Scientist: A phenylalanine on a helix sits at the centre of this site on the bacterial monooxygenase YdhR.

The target sequence is: MFNTMETPMPATLLHIDFAFPGPWGSALAEACRDLAADIATEPGLRWKMWGEDPESGHASGEYLFDCREHAQRYLDKHLPRLAAFGATEVHARLFDINAPLSAATRAPVTA

The starting nanobody binder is: QLQLQESGPGLVKPSETLSLTCTVSGGSITGSLAFWGWIRQPPGKGLEWIGDINFVGTTHYNPSLENRVTISVDTSKNQFSLKLSSVTAADTAVYYCARRTFSTLDPLAFDVRGQGTLVTVSS

Structure prediction before any mutation:
């Protein structure tokens, strides 16, 4: 039973991972405070999960965007910034969200 | 509260190395993903970006100067520095240290700048 008209644009997951020398944990949170505030205002962003693996020296971001166009626009802006900061081994990919499977596992992919 | 202050000799002889230090107070170089940069303004001219460095040591230099410039950071002293070798009269300028955020690629889009220090290249 649907309460609203579903839009034709599915939610998009943007995955980015890269080599990063640190810092990690609370030191990373401090270093990224202003960046996180900026990302929070990104058009079309619903949320971002920040991942880190100090053992391998890699960081990640998992972003839920309202559509592929907004995700791609952010990626085009963000990749050069990562490179300018010194990140290497950068991998990025966009995925359409599979809403039924995501809902079955309680993912926060709906508004 | 973040403040940047340039220090170093105001007079440098031709062919020698110009050396400046920027001391950061009211905040930590390691406390942000910022780039810590040097810019200069020759007499009667606009601002020219020299280069910048982040806390992990990644540097970017103006291609017109890159063969003569070295920027370094000392996080334990909360300072970063500029060395510009083989100076000529053309290097006479007011030199500023500045911070720009991770969010922009424009090297002149700094959000905090020092007061500037005049460096004259003269015999």
């Amino acid at each position: 039973m649907f309460n609203t008209m579903e839009t034709p644009m599915p939610a998009t997951l943007l995955h980015i991972d890269f080599a990063f020398p640190g810092p990690w944990g609370s030191a990373l949170a401090e270093a990224c405070r202003d960046l996180a505030a900026d990302i929070a205002t990104e058009p079309g962003l619903r949320w971002k999960m920040w991942g880190e693996d100090p053992e391998s020296g890699h960081a990640s971001g998992e972003y839920l965007f309202d559509c592929r166009e907004h995700a791609q626009r952010y990626l085009d802006k963000h990749l050069p910034r990562l490179a300018a900061f010194g990140a290497t081994e950068v991998h990025a990919r966009l995925f359409d969200i599979n809403a039924p499977l995501s809902a079955a596992t309680r993912a926060p992919v709906t508004a | 509260q973040l403040q940047l202050q340039e220090s170093g000799p105001g007079l440098v002889k031709p062919s020698e190395t110009l050396s400046l230090t920027c001391t950061v107070s009211g905040g930590s170089i390691t406390g942000s993903l910022a780039f810590w940069g040097w810019i200069r303004q020759p007499p009667g001219k606009g601002l020219e970006w020299i280069g910048d460095i982040n806390f992990v040591g990644t540097t970017h230099y103006n291609p017109s100067l890159e063969n003569r410039v070295t920027i370094s950071v000392d996080t334990s002293k909360n300072q970063f520095s500029l060395k510009l070798s083989s100076v000529t009269a053309a290097d006479t300028a007011v030199y500023y240290c500045a911070r720009r955020t991770f969010s922009t690629l424009d090297p002149l889009a700094f959000d905090v700048r020092g007061q500037g220090t005049l460096v004259t290249v003269s015999s």

How do they meet?

Colleague: All the structures and binding outcomes here are computed, not measured. That target residue, Phe85, is surrounded by the binder's Leu33 and Phe35 from CDR1, Asn54, Phe55 and Thr58 from CDR2, and Phe102 from CDR3.

Scientist: How does changing the binder's Phe55 to Trp and Ser103 to Gly alter recognition?

Colleague: Predicted recognition worsens, so the start remains our reference. Phe55 rests against target Pro23 and Phe85, while Ser103, in CDR3, hydrogen-bonds to target Asp38 and, through its backbone, Arg81. The variant has no reliable pose, so neither change can be singled out.

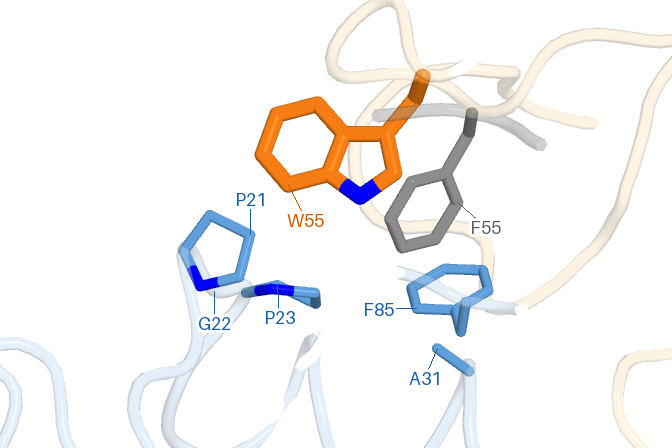
Phe55 to Trp, with the old side chain gray, the new one orange, and target Pro21, Gly22, Pro23, Ala31 and Phe85 blue. Dashes in these pictures mark polar contacts in a single prediction; a bond that most other predictions lack is treated as absent in the text.

Scientist: Does the nanobody bind better with Gly31 to Ala in CDR1?

Colleague: No, predicted binding is about the same. Glycine grazes target Glu30 and Ala31; the added methyl settles against Glu30 without evident benefit. Glycine stays.

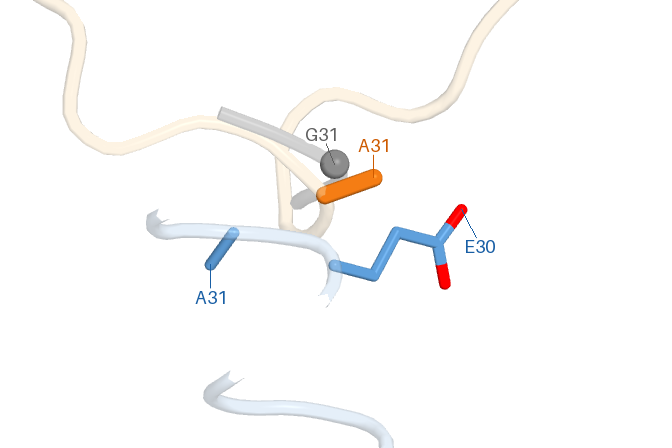
Gly31 to Ala beside target Glu30 and Ala31.

Scientist: Do Asn54 to Pro and Thr101 to Lys favour binding or disfavour it?

Colleague: They favour it in the prediction, and this becomes the reference. In CDR3, Thr101 has no steady partner, whereas the positive lysine forms a salt bridge with target Asp34. Proline keeps contact with target Phe85, although binder positions 54 and 58 lose their hydrogen bonds to its backbone. Either change, or both, could supply the gain.

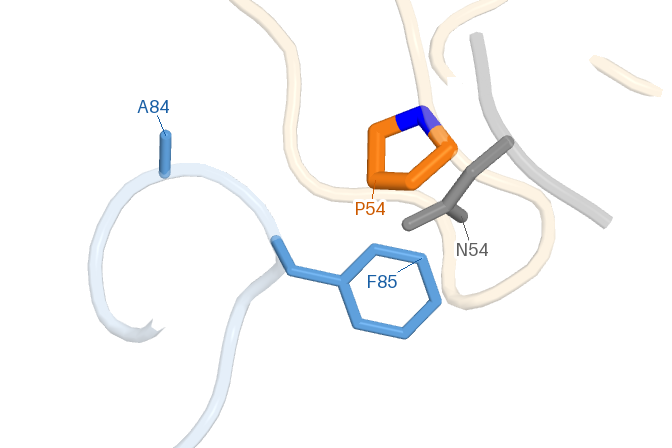
Asn54 to Pro beside target Ala84 and Phe85.

Scientist: Does the Lys101 to Arg variant hold on more tightly?

Colleague: Seemingly not; its modelled grip stays similar. Arginine touches target Asp34 without the salt bridge, suggesting that the bridge itself is dispensable. Lysine stays.

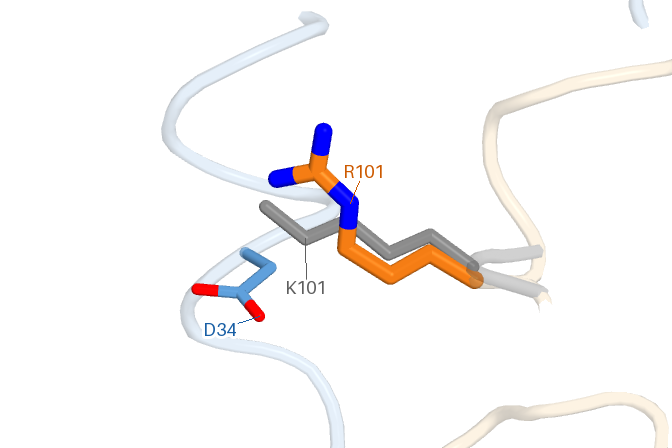
Lys101 to Arg beside target Asp34.

Scientist: With Val56 to Phe and Ser103 to Tyr, does it bind less well than the reference?

Colleague: Yes, far less well, by prediction. In CDR2, Val56 lies against target Pro21 and Phe85, while Ser103 sits against target Asp38. The rings may crowd these spots, but no dependable pose emerges to show it.

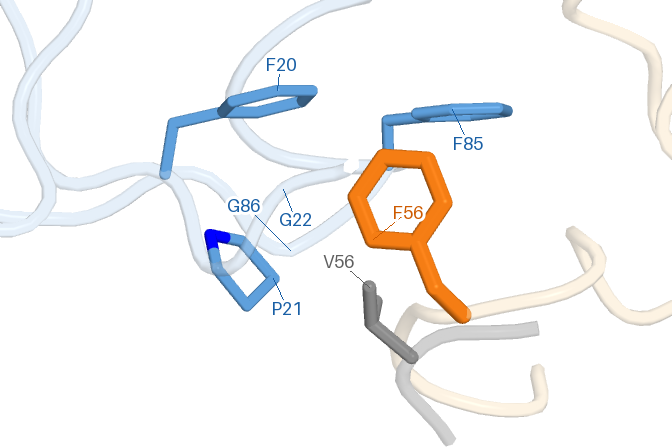
Val56 to Phe near target Pro21, Phe85 and Gly86.

Scientist: Gly31 to Pro with Leu105 to Phe: good idea or bad for binding?

Colleague: Bad; expected binding drops sharply. Gly31 only brushes the target, as does CDR3's Leu105 near target Lys77 and Arg81. The variant cannot be placed confidently, and those faint contacts don't explain the loss.

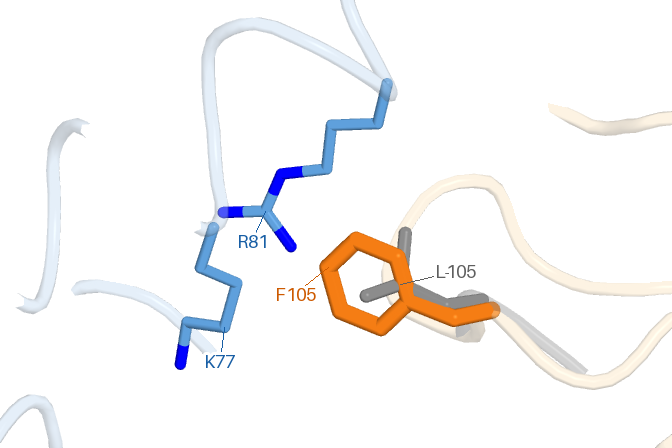
Leu105 to Phe near target Lys77 and Arg81.

Scientist: How does Phe55 to Ile alone alter recognition?

Colleague: Predicted recognition worsens greatly, leaving no trustworthy pose. The original ring leans on target Phe85, and a shorter, branched side chain probably cannot replace its flat face.

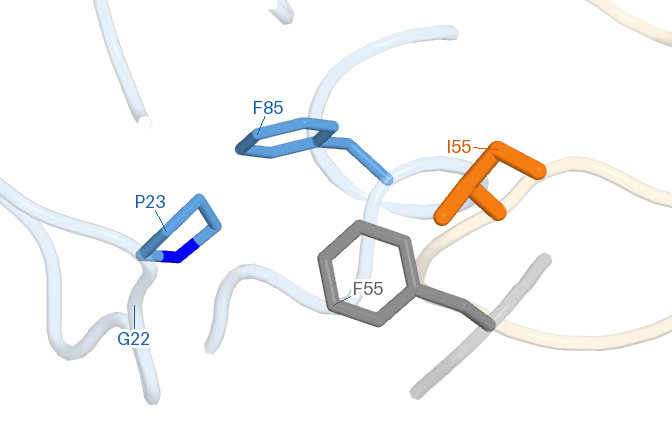
Phe55 to Ile near target Gly22, Pro23 and Phe85.

Scientist: Is binding better with Pro54 to Asn, a reversion, plus Ser103 to Tyr?

Colleague: No, it is computed to be far worse. The reference has Pro54 on target Phe85 and Ser103 on target Asp38 and Arg81; the variant's contacts are uncertain. Tyrosine again accompanies a loss, though it is not isolated.

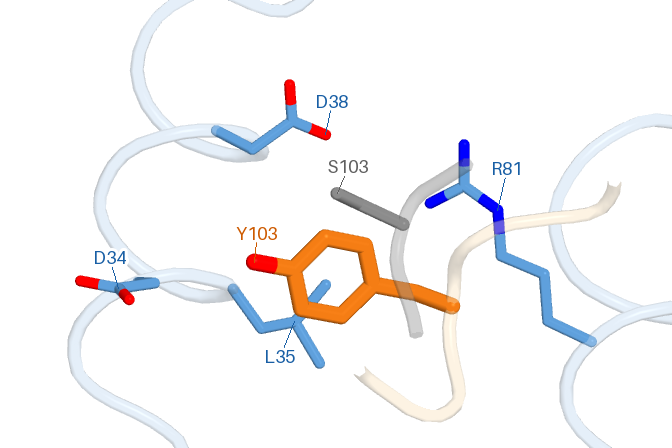
Ser103 to Tyr near target Asp34, Leu35, Asp38 and Arg81.

Scientist: Does Leu33 to Trp favour binding or disfavour it?

Colleague: It favours predicted binding and joins the reference. Leucine touches target Ala31, Cys32 and Phe85. Tryptophan keeps those contacts and the backbone hydrogen bond with Ala31, and also reaches target Phe18, Phe20, Leu28 and Leu35. Its broad indole seems to fill a hydrophobic pocket that leucine leaves partly empty.

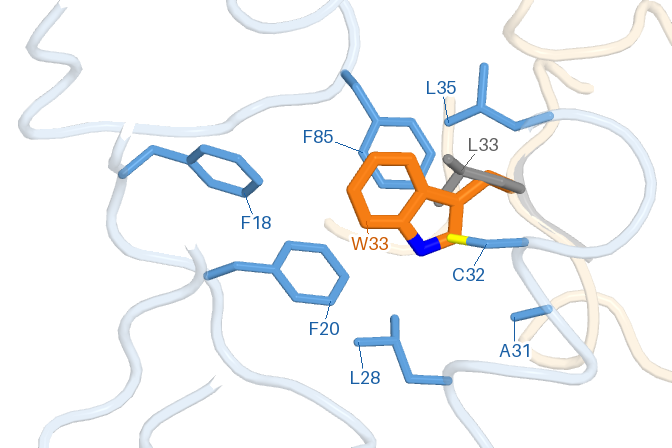
Leu33 to Trp among target Phe18, Phe20, Leu28, Leu35 and Phe85.

Scientist: Does a variant with Trp33 to Leu and Ser103 to Tyr hold on more tightly?

Colleague: Seemingly not; its modelled grip loosens greatly. Tyrosine lies along target Asp34, Leu35 and Asp38, but leucine gives up the pocket contacts with target Phe18, Phe20 and Leu28.

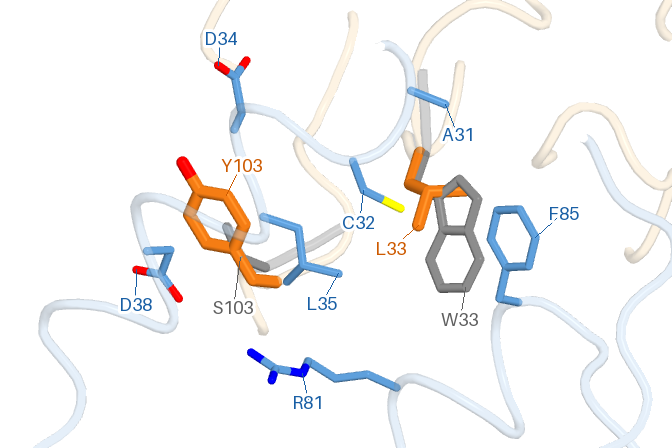
Trp33 to Leu and Ser103 to Tyr with target Cys32, Asp34, Leu35, Asp38 and Phe85.

Scientist: With Phe55 to Leu and Thr58 to Ile, does it bind less well than the reference?

Colleague: Yes, much less well in the prediction, with no settled pose. Thr58 only skims target Ala83 through Gly86, so losing the ring against target Phe85 is the likelier cause, echoing isoleucine at 55.

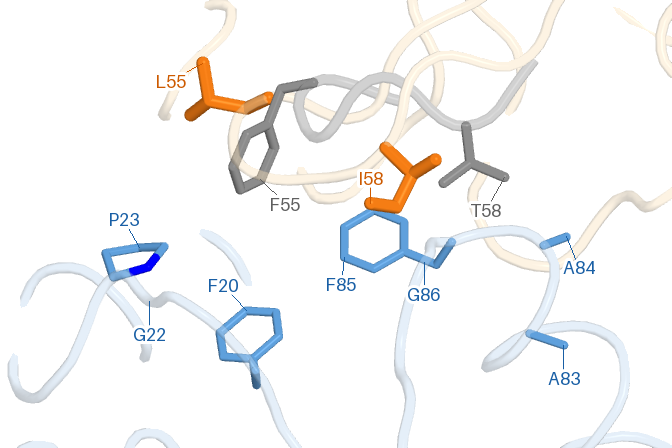
Phe55 to Leu and Thr58 to Ile near target Pro23, Ala84, Phe85 and Gly86.

Scientist: Trp33 to Ile with Ser103 to Tyr: good idea or bad?

Colleague: Bad; computed binding drops. Isoleucine touches target Phe20, Ala31 and Phe85, but loses the rest of the pocket and the backbone hydrogen bond. Tyrosine sits as it does alongside Leu33. The contacts don't explain why this loss is milder.

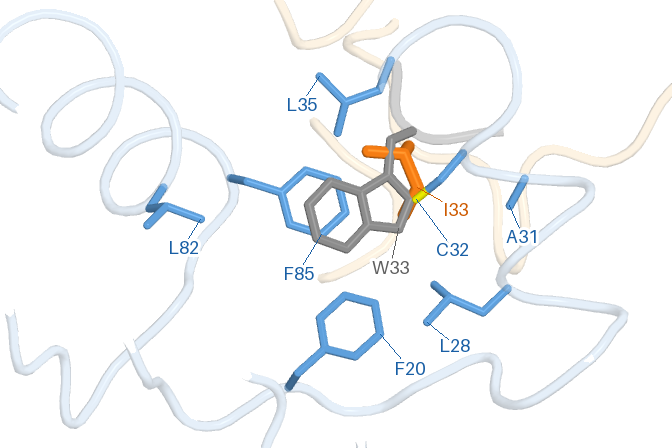
Trp33 to Ile among target Phe20, Leu28, Ala31 and Phe85.

Scientist: What does Phe35 to Tyr do to recognition?

Colleague: Predicted recognition becomes far worse. Phe35 covers target Ala84 and Phe85, and one added hydroxyl leaves the pose uncertain. Perhaps that group finds neither room nor a hydrogen-bond partner.

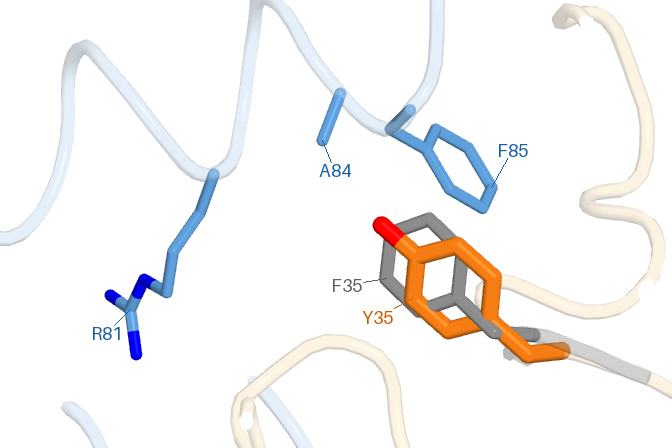
Phe35 to Tyr near target Arg81, Ala84 and Phe85.

Scientist: Does it bind better with Phe35 to Lys?

Colleague: No, far worse by prediction, again without a reliable pose. A flexible, charged chain probably makes a poor substitute for a ring against the target's nonpolar Ala84 and Phe85.

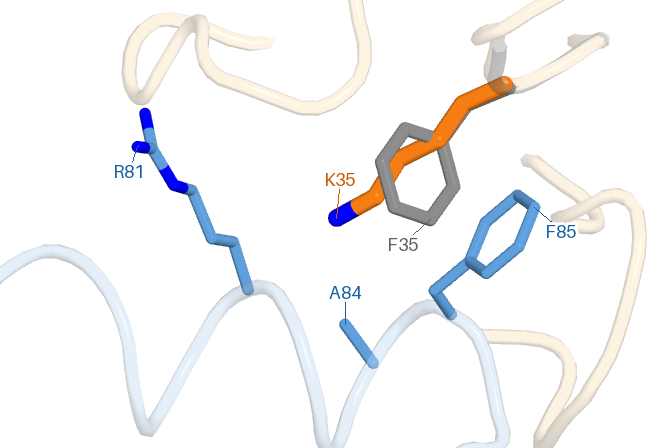
Phe35 to Lys, laid onto the reference pose, near target Arg81, Ala84 and Phe85.

Scientist: Do Phe55 to Asp and Ser103 to Lys favour binding or disfavour it?

Colleague: They strongly disfavour it in the model. Lysine might in principle pair with serine's neighbour, target Asp38, but aspartate puts a charge where a ring meets target Phe85. No credible pose shows what either does.

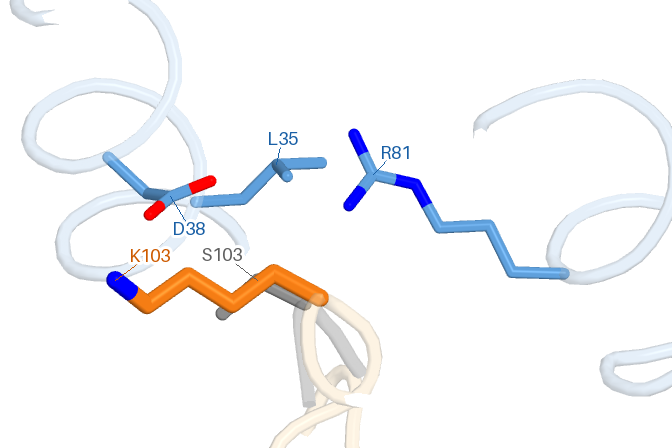
Ser103 to Lys, laid onto the reference pose, near target Leu35, Asp38 and Arg81.

Scientist: Does the Phe102 to Ile variant grip more tightly?

Colleague: Seemingly not; its predicted grip loosens. Isoleucine keeps target Leu35, Arg81 and Phe85 but loses His78 and Leu82, suggesting that the ring's reach matters. Binder Leu105 also slips off target Arg81.

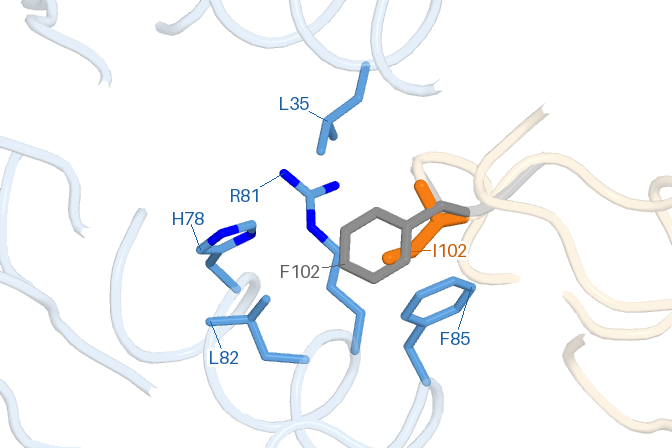
Phe102 to Ile among target Leu35, His78, Arg81, Leu82 and Phe85.

Scientist: With Phe55 to Tyr and Ser103 to Ile, does it bind less well than the reference?

Colleague: No, it is predicted to bind better, and becomes the reference. Tyrosine keeps a ring on target Phe85 and adds a hydrogen bond to the backbone of target Gly22. Isoleucine loses serine's backbone bond to target Arg81, but stays against Asp38 and adds nonpolar contact with Leu35. Both may help; their contributions cannot be separated.

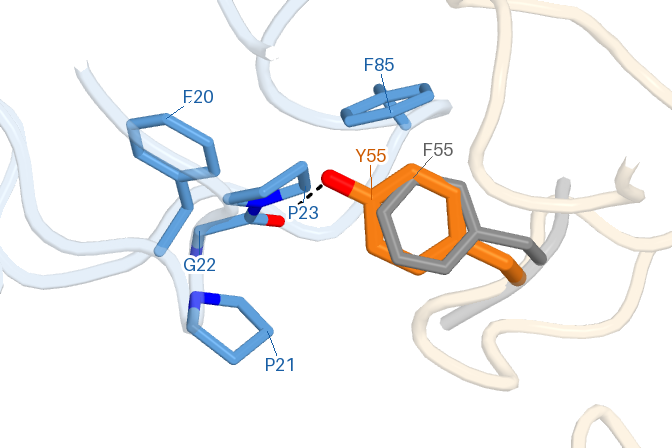
Phe55 to Tyr near target Gly22, Pro23 and Phe85.

Scientist: Ser32 to Asn with Trp33 to Leu: good idea or bad?

Colleague: Bad; expected binding falls. Binder position 32 hardly meets target Ala31 either way. Leucine keeps the backbone bond and touches target Leu35 and Phe85, but vacates the rest of the pocket, the likelier cause.

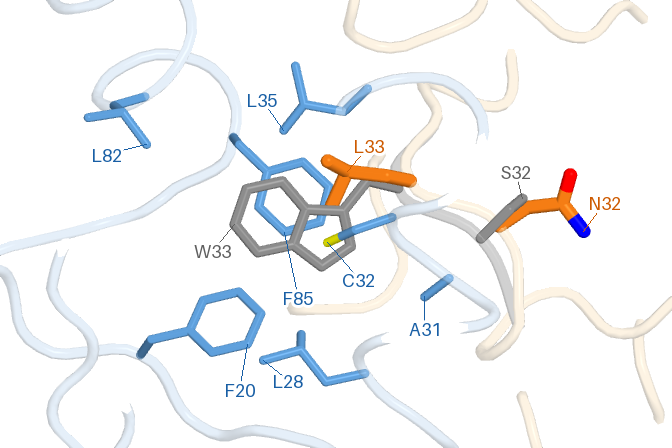
Ser32 to Asn and Trp33 to Leu near target Phe20, Ala31, Leu35 and Phe85.

Scientist: How does Trp33 to Met alter recognition?

Colleague: Modelled recognition worsens sharply. Methionine touches target Phe20, Ala31, Cys32 and Phe85, but loses Phe18, Leu28, Leu35, Leu82 and the backbone bond. Hydrophobicity alone seems insufficient here.

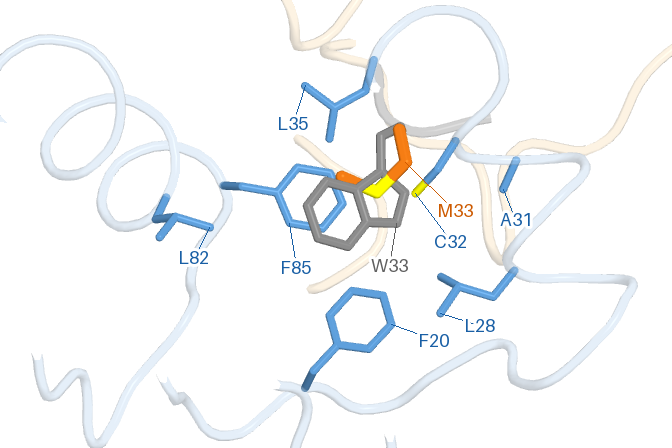
Trp33 to Met among target Phe20, Ala31, Cys32 and Phe85.

Scientist: Which design comes out best overall?

Colleague: The one carrying Leu33 to Trp, Asn54 to Pro, Phe55 to Tyr, Thr101 to Lys and Ser103 to Ile. It is predicted to bind far better than the start, with a confidently modelled interface.

Its sequence is: QLQLQESGPGLVKPSETLSLTCTVSGGSITGSWAFWGWIRQPPGKGLEWIGDIPYVGTTHYNPSLENRVTISVDTSKNQFSLKLSSVTAADTAVYYCARRKFITLDPLAFDVRGQGTLVTVSS

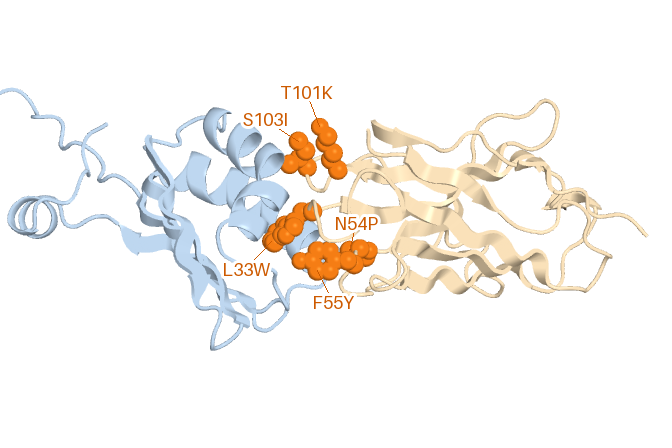
The whole final complex, with the target pale blue, the binder pale orange and side chains that differ from the start as orange spheres.

Scientist: So what does this target want from a binder?

Colleague: The predictions favour aromatic rings around target Phe85. On the binder, that means Trp33 filling the hydrophobic pocket, Phe35 covering target Ala84, Phe102 reaching target His78 and Leu82, and Tyr55 bonding to the backbone of target Gly22. Around them, they favour compact Pro54, a positive side chain at 101 beside target Asp34, and nonpolar Ile103 against target Leu35, although these, like Tyr55, arrive through paired changes.

They argue against smaller side chains at 33, a hydroxyl or charge at 35, and giving up the ring at 55 or 102. Tyrosine at 103 also deserves caution: every variant carrying it is predicted to bind worse, though always alongside another change.